# Nanobody design against a bacterial DUF4402 protein

The target is a bacterial DUF4402 domain-containing protein, and the sequence used may cover only one domain of it. The site spans several strands and neighboring loops, mixing aromatic and aliphatic side chains with small polar residues and arginines.

Target sequence: MRSYLFAAAVMSLFATPALAQSGNVETRTGTIRAQVVRPLVLSHWSGFALRFGRFTAGTTPGTVVITASGGATATGGTTFVSGSTTATDRLIARGEPNRLISITTGPGSVSNGSATMSFTTVPSLPAGFIPAAGAGFFTVGGTLSVPSGQAPGNYTGTYPVTVSYN

Starting nanobody (VHH, 118 residues): QVQLVESGGGLVQPGGSLRLSCVDSRSILSLYSNNWYRQAPGKERELVAALSRGGDAGYADSVKGRFTISRDNAKNTVYLQMRDLKPEDTAVYYCNLQPETEFSDGPWGQGTQVTVSS

Co-folded model of the target and the binder:
Amino acid sequence: MRSYLFAAAVMSLFATPALAQSGNVETRTGTIRAQVVRPLVLSHWSGFALRFGRFTAGTTPGTVVITASGGATATGGTTFVSGSTTATDRLIARGEPNRLISITTGPGSVSNGSATMSFTTVPSLPAGFIPAAGAGFFTVGGTLSVPSGQAPGNYTGTYPVTVSYN
Amino acid sequence: QVQLVESGGGLVQPGGSLRLSCVDSRSILSLYSNNWYRQAPGKERELVAALSRGGDAGYADSVKGRFTISRDNAKNTVYLQMRDLKPEDTAVYYCNLQPETEFSDGPWGQGTQVTVSS
């Protein structure tokens, strides 16, 4: 970026050129800009989880889908049982108020100790502005793949979440 | 218009208990995530408890084990039960409603003052 003085000679140059005596010195004032922003921190409160609920695996493959808004469906050979509780996960992003961040969630797997199932995830928003209070919740839904005849048991697992300033 | 009303605050001794209530005459609270915040003098407003639309509850570390958030759908009321109160819990407490798919933390009511005298 060019921003300076030109010596259109004619005028000059007033100071001309310089011209100049021993000890000729020129000094200018520069401008420094810097910004310190709050660290971006991702938190997960232990009461929240992505919960695919309770279901039976059938003789054909199926899925369980939890939308980021909390809707729940089971497809294919997979059937919810009575009393099944499903939920989105919730996480807190804390950082610079009114700053845009990106939110990415990745796939994972759940295990009952011997068998596994894979799942994908989706955040409630791929990007958003940190609220004026400096923190806010977002949700995470997902899709669990349920093979035919999947072993019974209680399955748990994890998935990655990344937030970044834009 | 959303009209959040918090109540149940007051003065208690350390170790005491209070139950805060939150109602909104225009909203069905079970359709939203319900959050409790607090703001002490000279400090930023901080989130202390949250109840998801699906019924999961979460708490800030500073209150975990002492505070319990709940919702009574028949009364359309959200509660914050506070036990073993400490002087550092002194603040104005606010509730708010949050749709599951938003990053929003307002609008706010007037709040209810909790004072724990040492």

Numbering is sequential along each chain, with no antibody scheme applied. All structures and effects on binding described here are computed, not measured. A script picks the replacements, and each trial is built on and compared with the running best, initially the starting nanobody.

## 1. T101F

T101F is predicted to bind worse. Binder Thr101, in CDR3, only grazes target Ser124 and Leu125, and with phenylalanine there is no reliable model of the complex. A large hydrophobic side chain may be hard to accommodate here. The replacement is dropped.

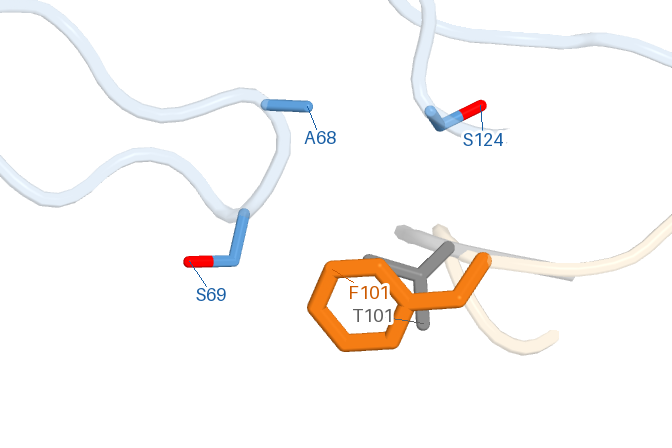
T101F near target Ala68, Ser69 and Ser124, with the old side chain gray, the new one orange and target residues blue, as in all close-ups. Only one of the repeated predictions is pictured each time, with dashes for its possible hydrogen bonds; the discussion ignores those that don't recur across predictions.

## 2. Y59K

Y59K leaves computed binding about the same. At binder position 59, in CDR2, tyrosine and lysine both make only marginal contact with target Trp45, so there seems little direct contact to lose. Elsewhere, binder Asp105 loses its hydrogen bond to the backbone of target Ala133. The running best is unchanged.

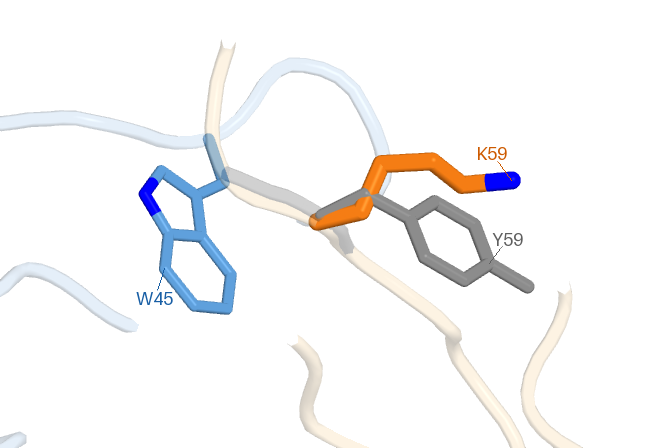
Y59K beside target Trp45.

## 3. E102P

With E102P, computed binding goes down. Binder Glu102, in CDR3, just brushes target Phe137, and the proline variant cannot be placed with confidence. Proline restricts the backbone and removes its amide hydrogen, which may disturb the loop's shape. Glutamate stays.

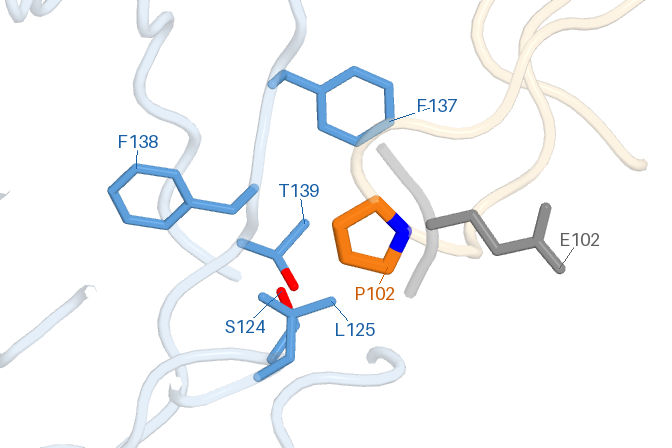
E102P with target Ser124, Leu125, Phe137, Phe138 and Thr139.

## 4. G58A

G58A is a poorer predicted binder. Binder Gly58, in CDR2, lies at the edge of contact with target Trp45 and Phe48, and adding just a methyl group leaves the pose uncertain. The position may lack room for a side chain or need a backbone shape that favors glycine. Gly58 is retained.

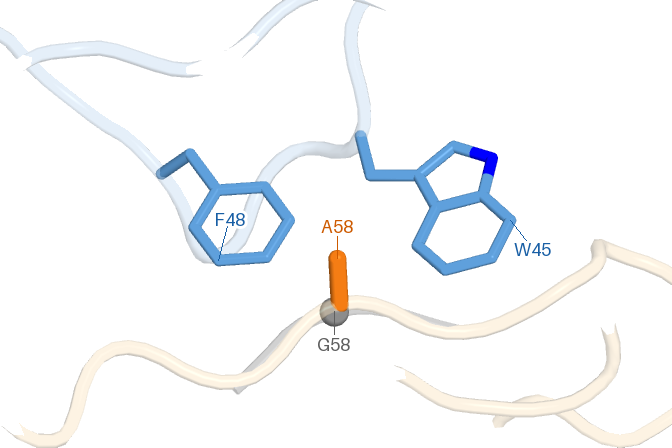
G58A, laid onto the earlier design's pose, beside target Trp45 and Phe48.

## 5. Y59F

Y59F is predicted to bind far better. Removing the hydroxyl leaves this CDR2 residue in the same glancing contact with target Trp45, so its own contacts do not explain the gain. The changes lie elsewhere: binder Asn35 now hydrogen-bonds to target Arg90 and packs against target Phe137, while binder Ala50 reaches target Phe48. The nanobody may be settling differently on the site. This becomes the running best.

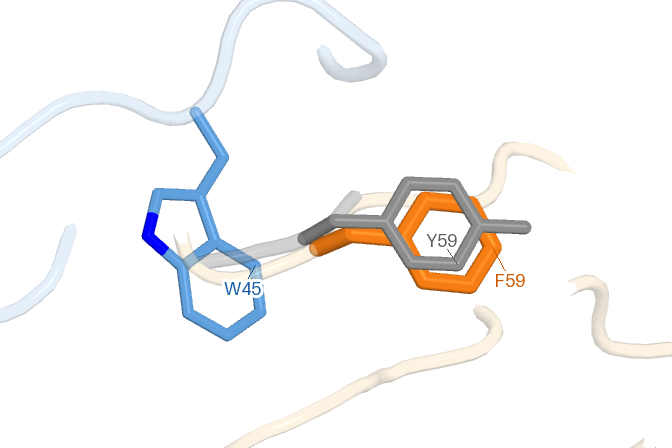
Y59F beside target Trp45.

## 6. A57S+E100L

A57S+E100L is predicted to impair binding. In CDR2, serine skims target Gly47 and Phe48 just as alanine does. In CDR3, binder Glu100 rests against target Ser69 and Thr139 and makes a backbone hydrogen bond to target Ser124, whereas leucine keeps only the Ser69 contact. Those losses are a plausible cause, but neither replacement is tested alone. Both are discarded.

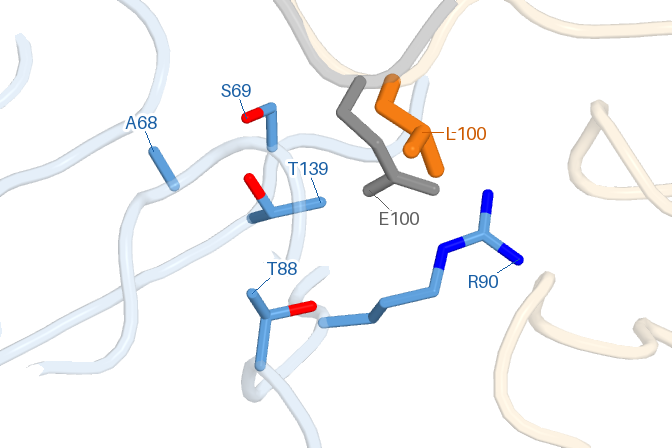
E100L with target Ala68, Ser69, Thr88, Arg90 and Thr139.

## 7. F103M

Computed binding goes up with F103M. Binder Phe103, in CDR3, covers a broad, largely hydrophobic target patch that includes Ala93, Ile101, Leu125, Phe129, Pro131 and Phe137. Methionine touches less of the target, lying against Ile101, Gly136 and Phe138. Its flexible chain may fit more comfortably than a rigid ring, though the contacts alone do not account for the improvement. F103M joins Y59F in the running best.

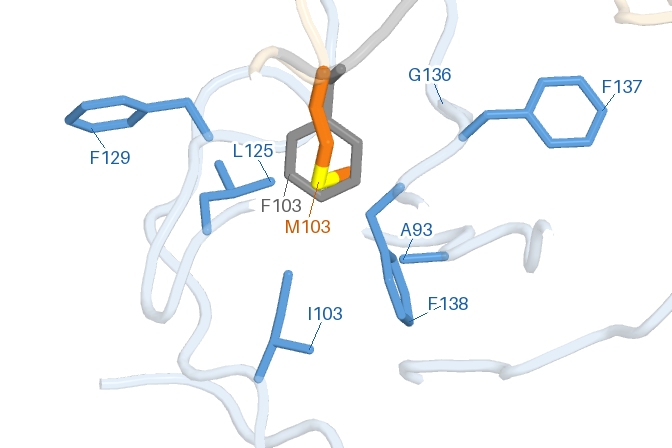
F103M among target Ala93, Ile103, Leu125, Phe129, Gly136, Phe137 and Phe138.

## 8. T101L

T101L is predicted to bind much worse. Where binder Thr101 lightly touches target Ser124 and Leu125, leucine packs against target Ala68 and Ser69, and binder Asn35 loses its hydrogen bond to target Arg90. Together with T101F, this suggests that a larger nonpolar residue here upsets how CDR3 sits. Threonine stays.

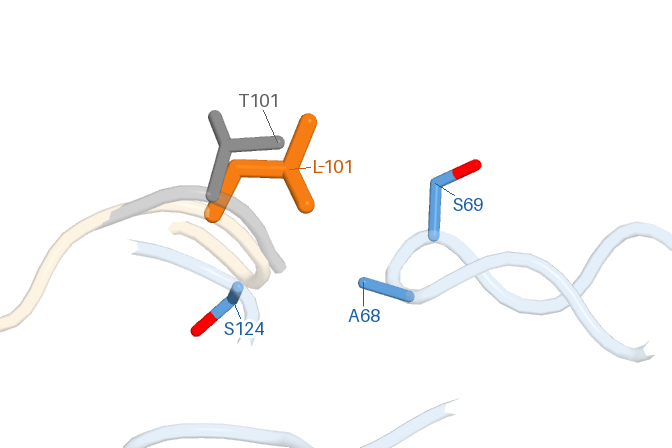
T101L near target Ala68, Ser69 and Ser124.

## 9. D56S

With D56S, computed binding goes down sharply. Binder Asp56, in CDR2, packs against target Phe48 and forms a salt bridge with target Arg51. Serine keeps the packing but has no charge to pair with the arginine, which is the likely cost.

Hydrogen bonds also disappear from binder Asn35 to target Arg90 and from binder Arg53 to the backbone of target Ser69. New contacts, including a hydrogen bond from binder Tyr37 to the backbone of target Ala135, apparently do not compensate. The replacement is dropped.

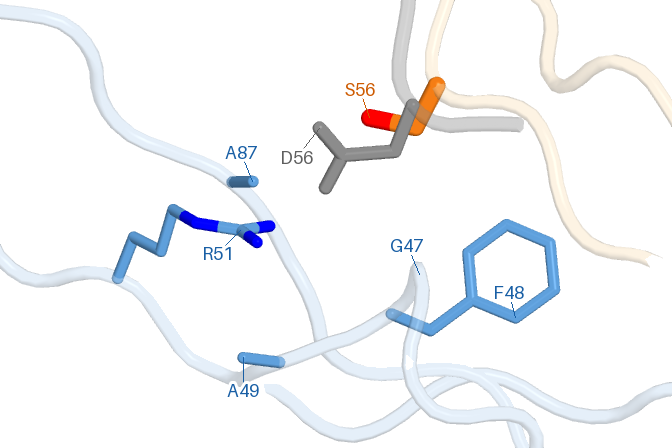
D56S with target Gly47, Phe48, Ala49, Arg51 and Ala87.

## 10. D56Y

D56Y is predicted to impair binding. Tyrosine gives up the binder's salt bridge to target Arg51, instead packing against target Phe48, Arg51 and Ala87 and hydrogen-bonding to target Thr85. Binder Thr101 and Trp108 also pick up target Ser69 and Ala133, respectively. These additions may explain why the decline is smaller than with serine, yet they seem an incomplete substitute for the charge pair. Asp56 remains.

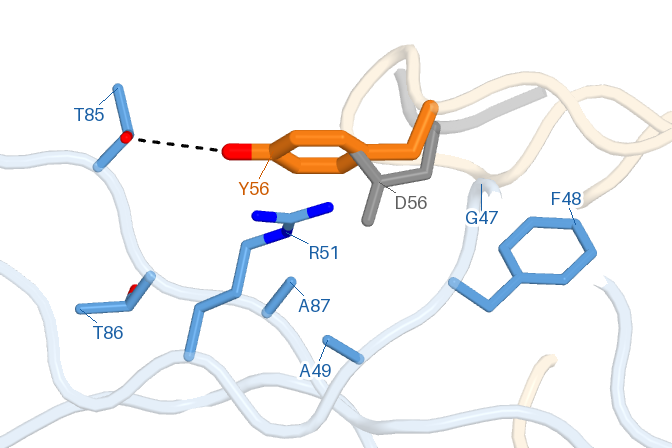
D56Y with target Phe48, Arg51, Thr85 and Ala87.

## 11. G58H+E100P

G58H+E100P is a far poorer predicted binder. In the running best, binder Gly58 grazes target Trp45 and Phe48, while binder Glu100 contacts target Ser69 and Thr139 and now forms a salt bridge with target Arg90. The variant yields no dependable pose. Histidine adds bulk where even alanine is unfavorable, and proline removes the charge and stiffens CDR3, so either could be responsible. Neither is kept.

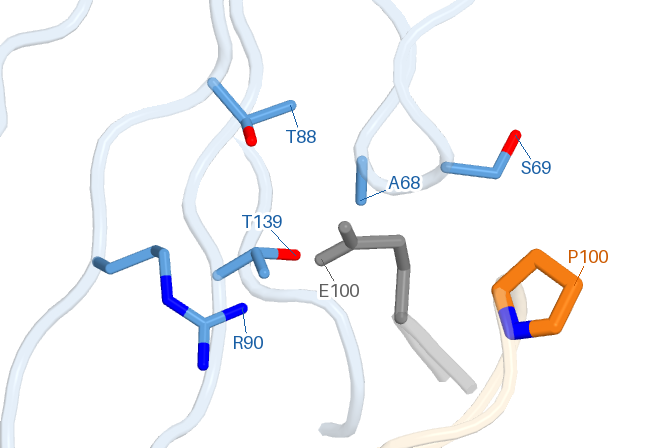
E100P, laid onto the earlier design's pose, near target Ser69, Arg90 and Thr139.

## 12. A50M

A50M is predicted to improve binding. Binder Ala50, in CDR2, contacts target Phe48 and Phe137. Methionine keeps both and extends to target Trp45, Arg90 and Ile92, suggesting that its long nonpolar chain fills space that alanine leaves open.

Nearby contacts rearrange. Binder Ser33 and Gln98 now pack against target Phe137 in place of binder Asn35 and Leu47, and Asn35 loses its hydrogen bond to target Arg90. Binder Thr101 gains contact with target Ser69. A50M is carried forward.

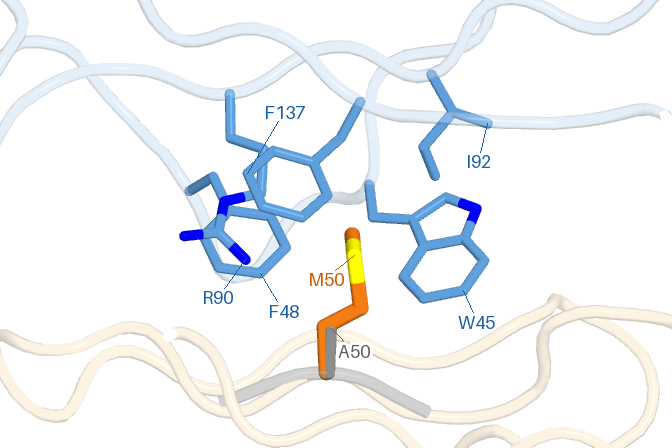
A50M among target Trp45, Phe48, Arg90, Ile92 and Phe137.

## 13. R53T+D105T

R53T+D105T is a better predicted binder. Binder Arg53, in CDR2, hydrogen-bonds to the backbone of target Ser69. Binder Asp105, in CDR3, packs against target Pro131 and hydrogen-bonds to the backbone of target Ala133. Neither threonine keeps a steady contact with the target, while binder Met103 shifts away from target Phe137 and onto target Leu125. The contacts offer no clear explanation, and the gain cannot be assigned to either replacement. Both enter the running best.

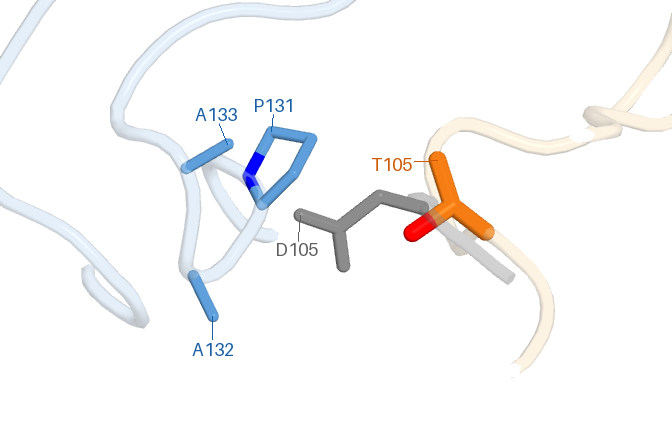
D105T near target Pro131, Ala132 and Ala133.

## 14. G58F

G58F is predicted to bind far worse. A bulky ring replaces the binder glycine next to target Trp45 and Phe48, and no trustworthy pose results. Although aromatic neighbors might seem to invite another ring, this outcome agrees with G58A in suggesting that a side chain fits poorly here. Glycine stays.

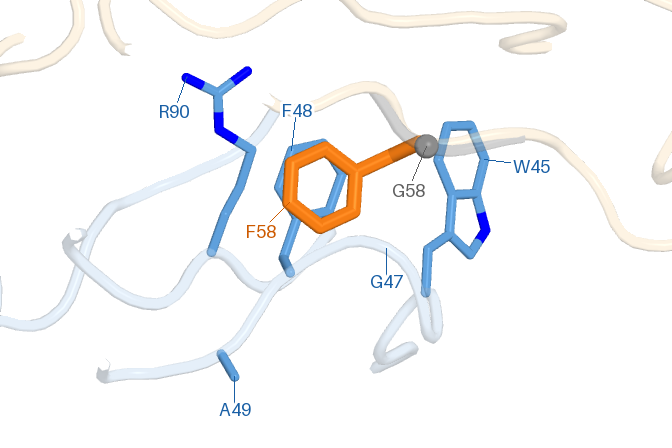
G58F, laid onto the earlier design's pose, with target Trp45, Gly47, Phe48, Ala49 and Arg90.

## 15. E100R

Computed binding goes down steeply with E100R. Binder Glu100 forms a salt bridge with target Arg90, and the arginine variant has no well-defined pose. Reversing the charge presumably turns attraction into repulsion, a reading consistent with the declines seen when leucine or proline occupies this position in paired replacements. The running best is unchanged.

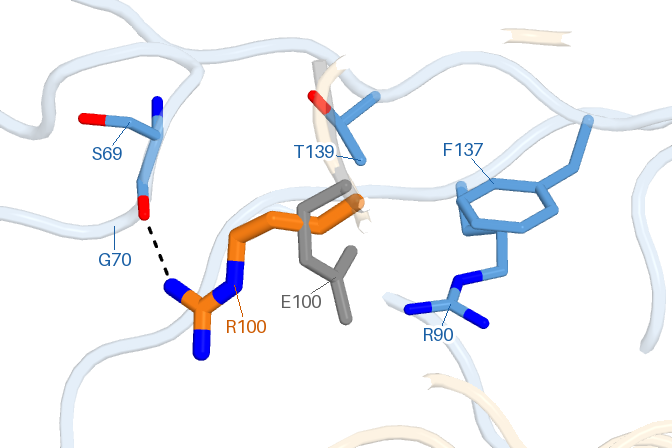
E100R with target Ser69, Gly70, Arg90, Phe137 and Thr139.

## 16. D56L+F59I

D56L+F59I is predicted to impair binding greatly. Binder Leu56 still packs against target Phe48 but cannot make aspartate's salt bridge to target Arg51. Binder Ile59, like phenylalanine, scarcely reaches target Trp45, and binder Glu44 gains packing against target Arg38. The lost charge pair fits the earlier results at position 56, but removing the ring at 59 may also contribute. Both replacements are discarded.

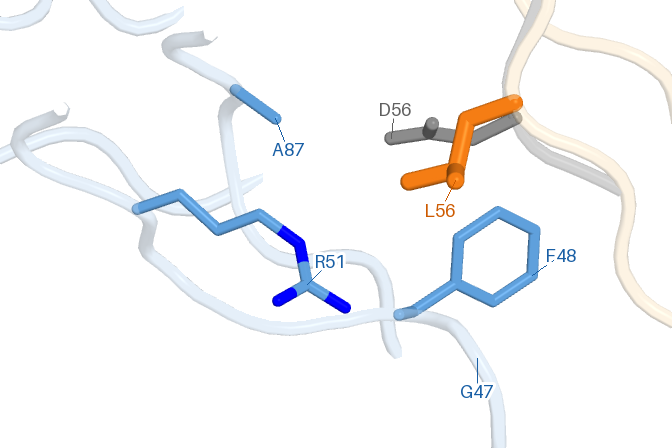
D56L with target Gly47, Phe48, Arg51 and Ala87.

## The resulting design

The overall best carries A50M+R53T+Y59F+F103M+D105T. It is predicted to bind far better than the starting nanobody, and its interface is modelled with confidence.

Final sequence: QVQLVESGGGLVQPGGSLRLSCVDSRSILSLYSNNWYRQAPGKERELVAMLSTGGDAGFADSVKGRFTISRDNAKNTVYLQMRDLKPEDTAVYYCNLQPETEMSTGPWGQGTQVTVSS

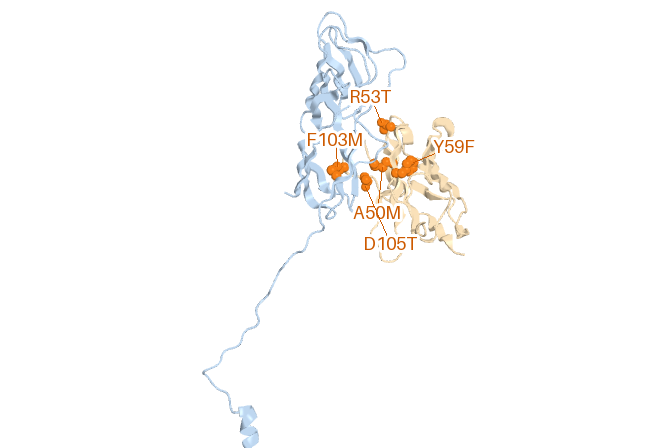
The whole final complex, with the target pale blue, the binder pale orange and the side chains that differ from the start as orange spheres.

## What the predictions favor

The predictions favor hydrophobic packing supported by acidic partners for the target's arginines. At binder position 50, a long, flexible nonpolar side chain such as methionine spans target Trp45, Phe48, Arg90, Ile92 and Phe137. Methionine is also preferred to phenylalanine at binder position 103, where it finally rests against target Ile101, Leu125 and Gly128. Binder Asp56 and Glu100 pair with target Arg51 and Arg90, respectively, and every variant that replaces either is predicted to bind worse.

Phenylalanine is favored at binder position 59, and threonines at 53 and 105 are favored as a pair, although direct contacts explain neither preference.

Several unvaried residues complete the modelled interface. Binder Glu44 forms a salt bridge with target Arg38, and binder Leu47 packs against target Trp45 and Ile92. Binder Ser33 and Lys64 hydrogen-bond to target Arg90 and Ser46, while binder Tyr37 and Gln98 bond to the target backbone at Ala135 and Phe137.

On the binder, the predictions argue against any of the tested side chains in place of Gly58, large hydrophobic residues at 101, proline at 102, and loss or reversal of the negative charge at 56 or 100. More contact is not in itself an advantage: Tyr56 touches more of the target and is predicted to bind worse, while Met103 touches less and is predicted to bind better.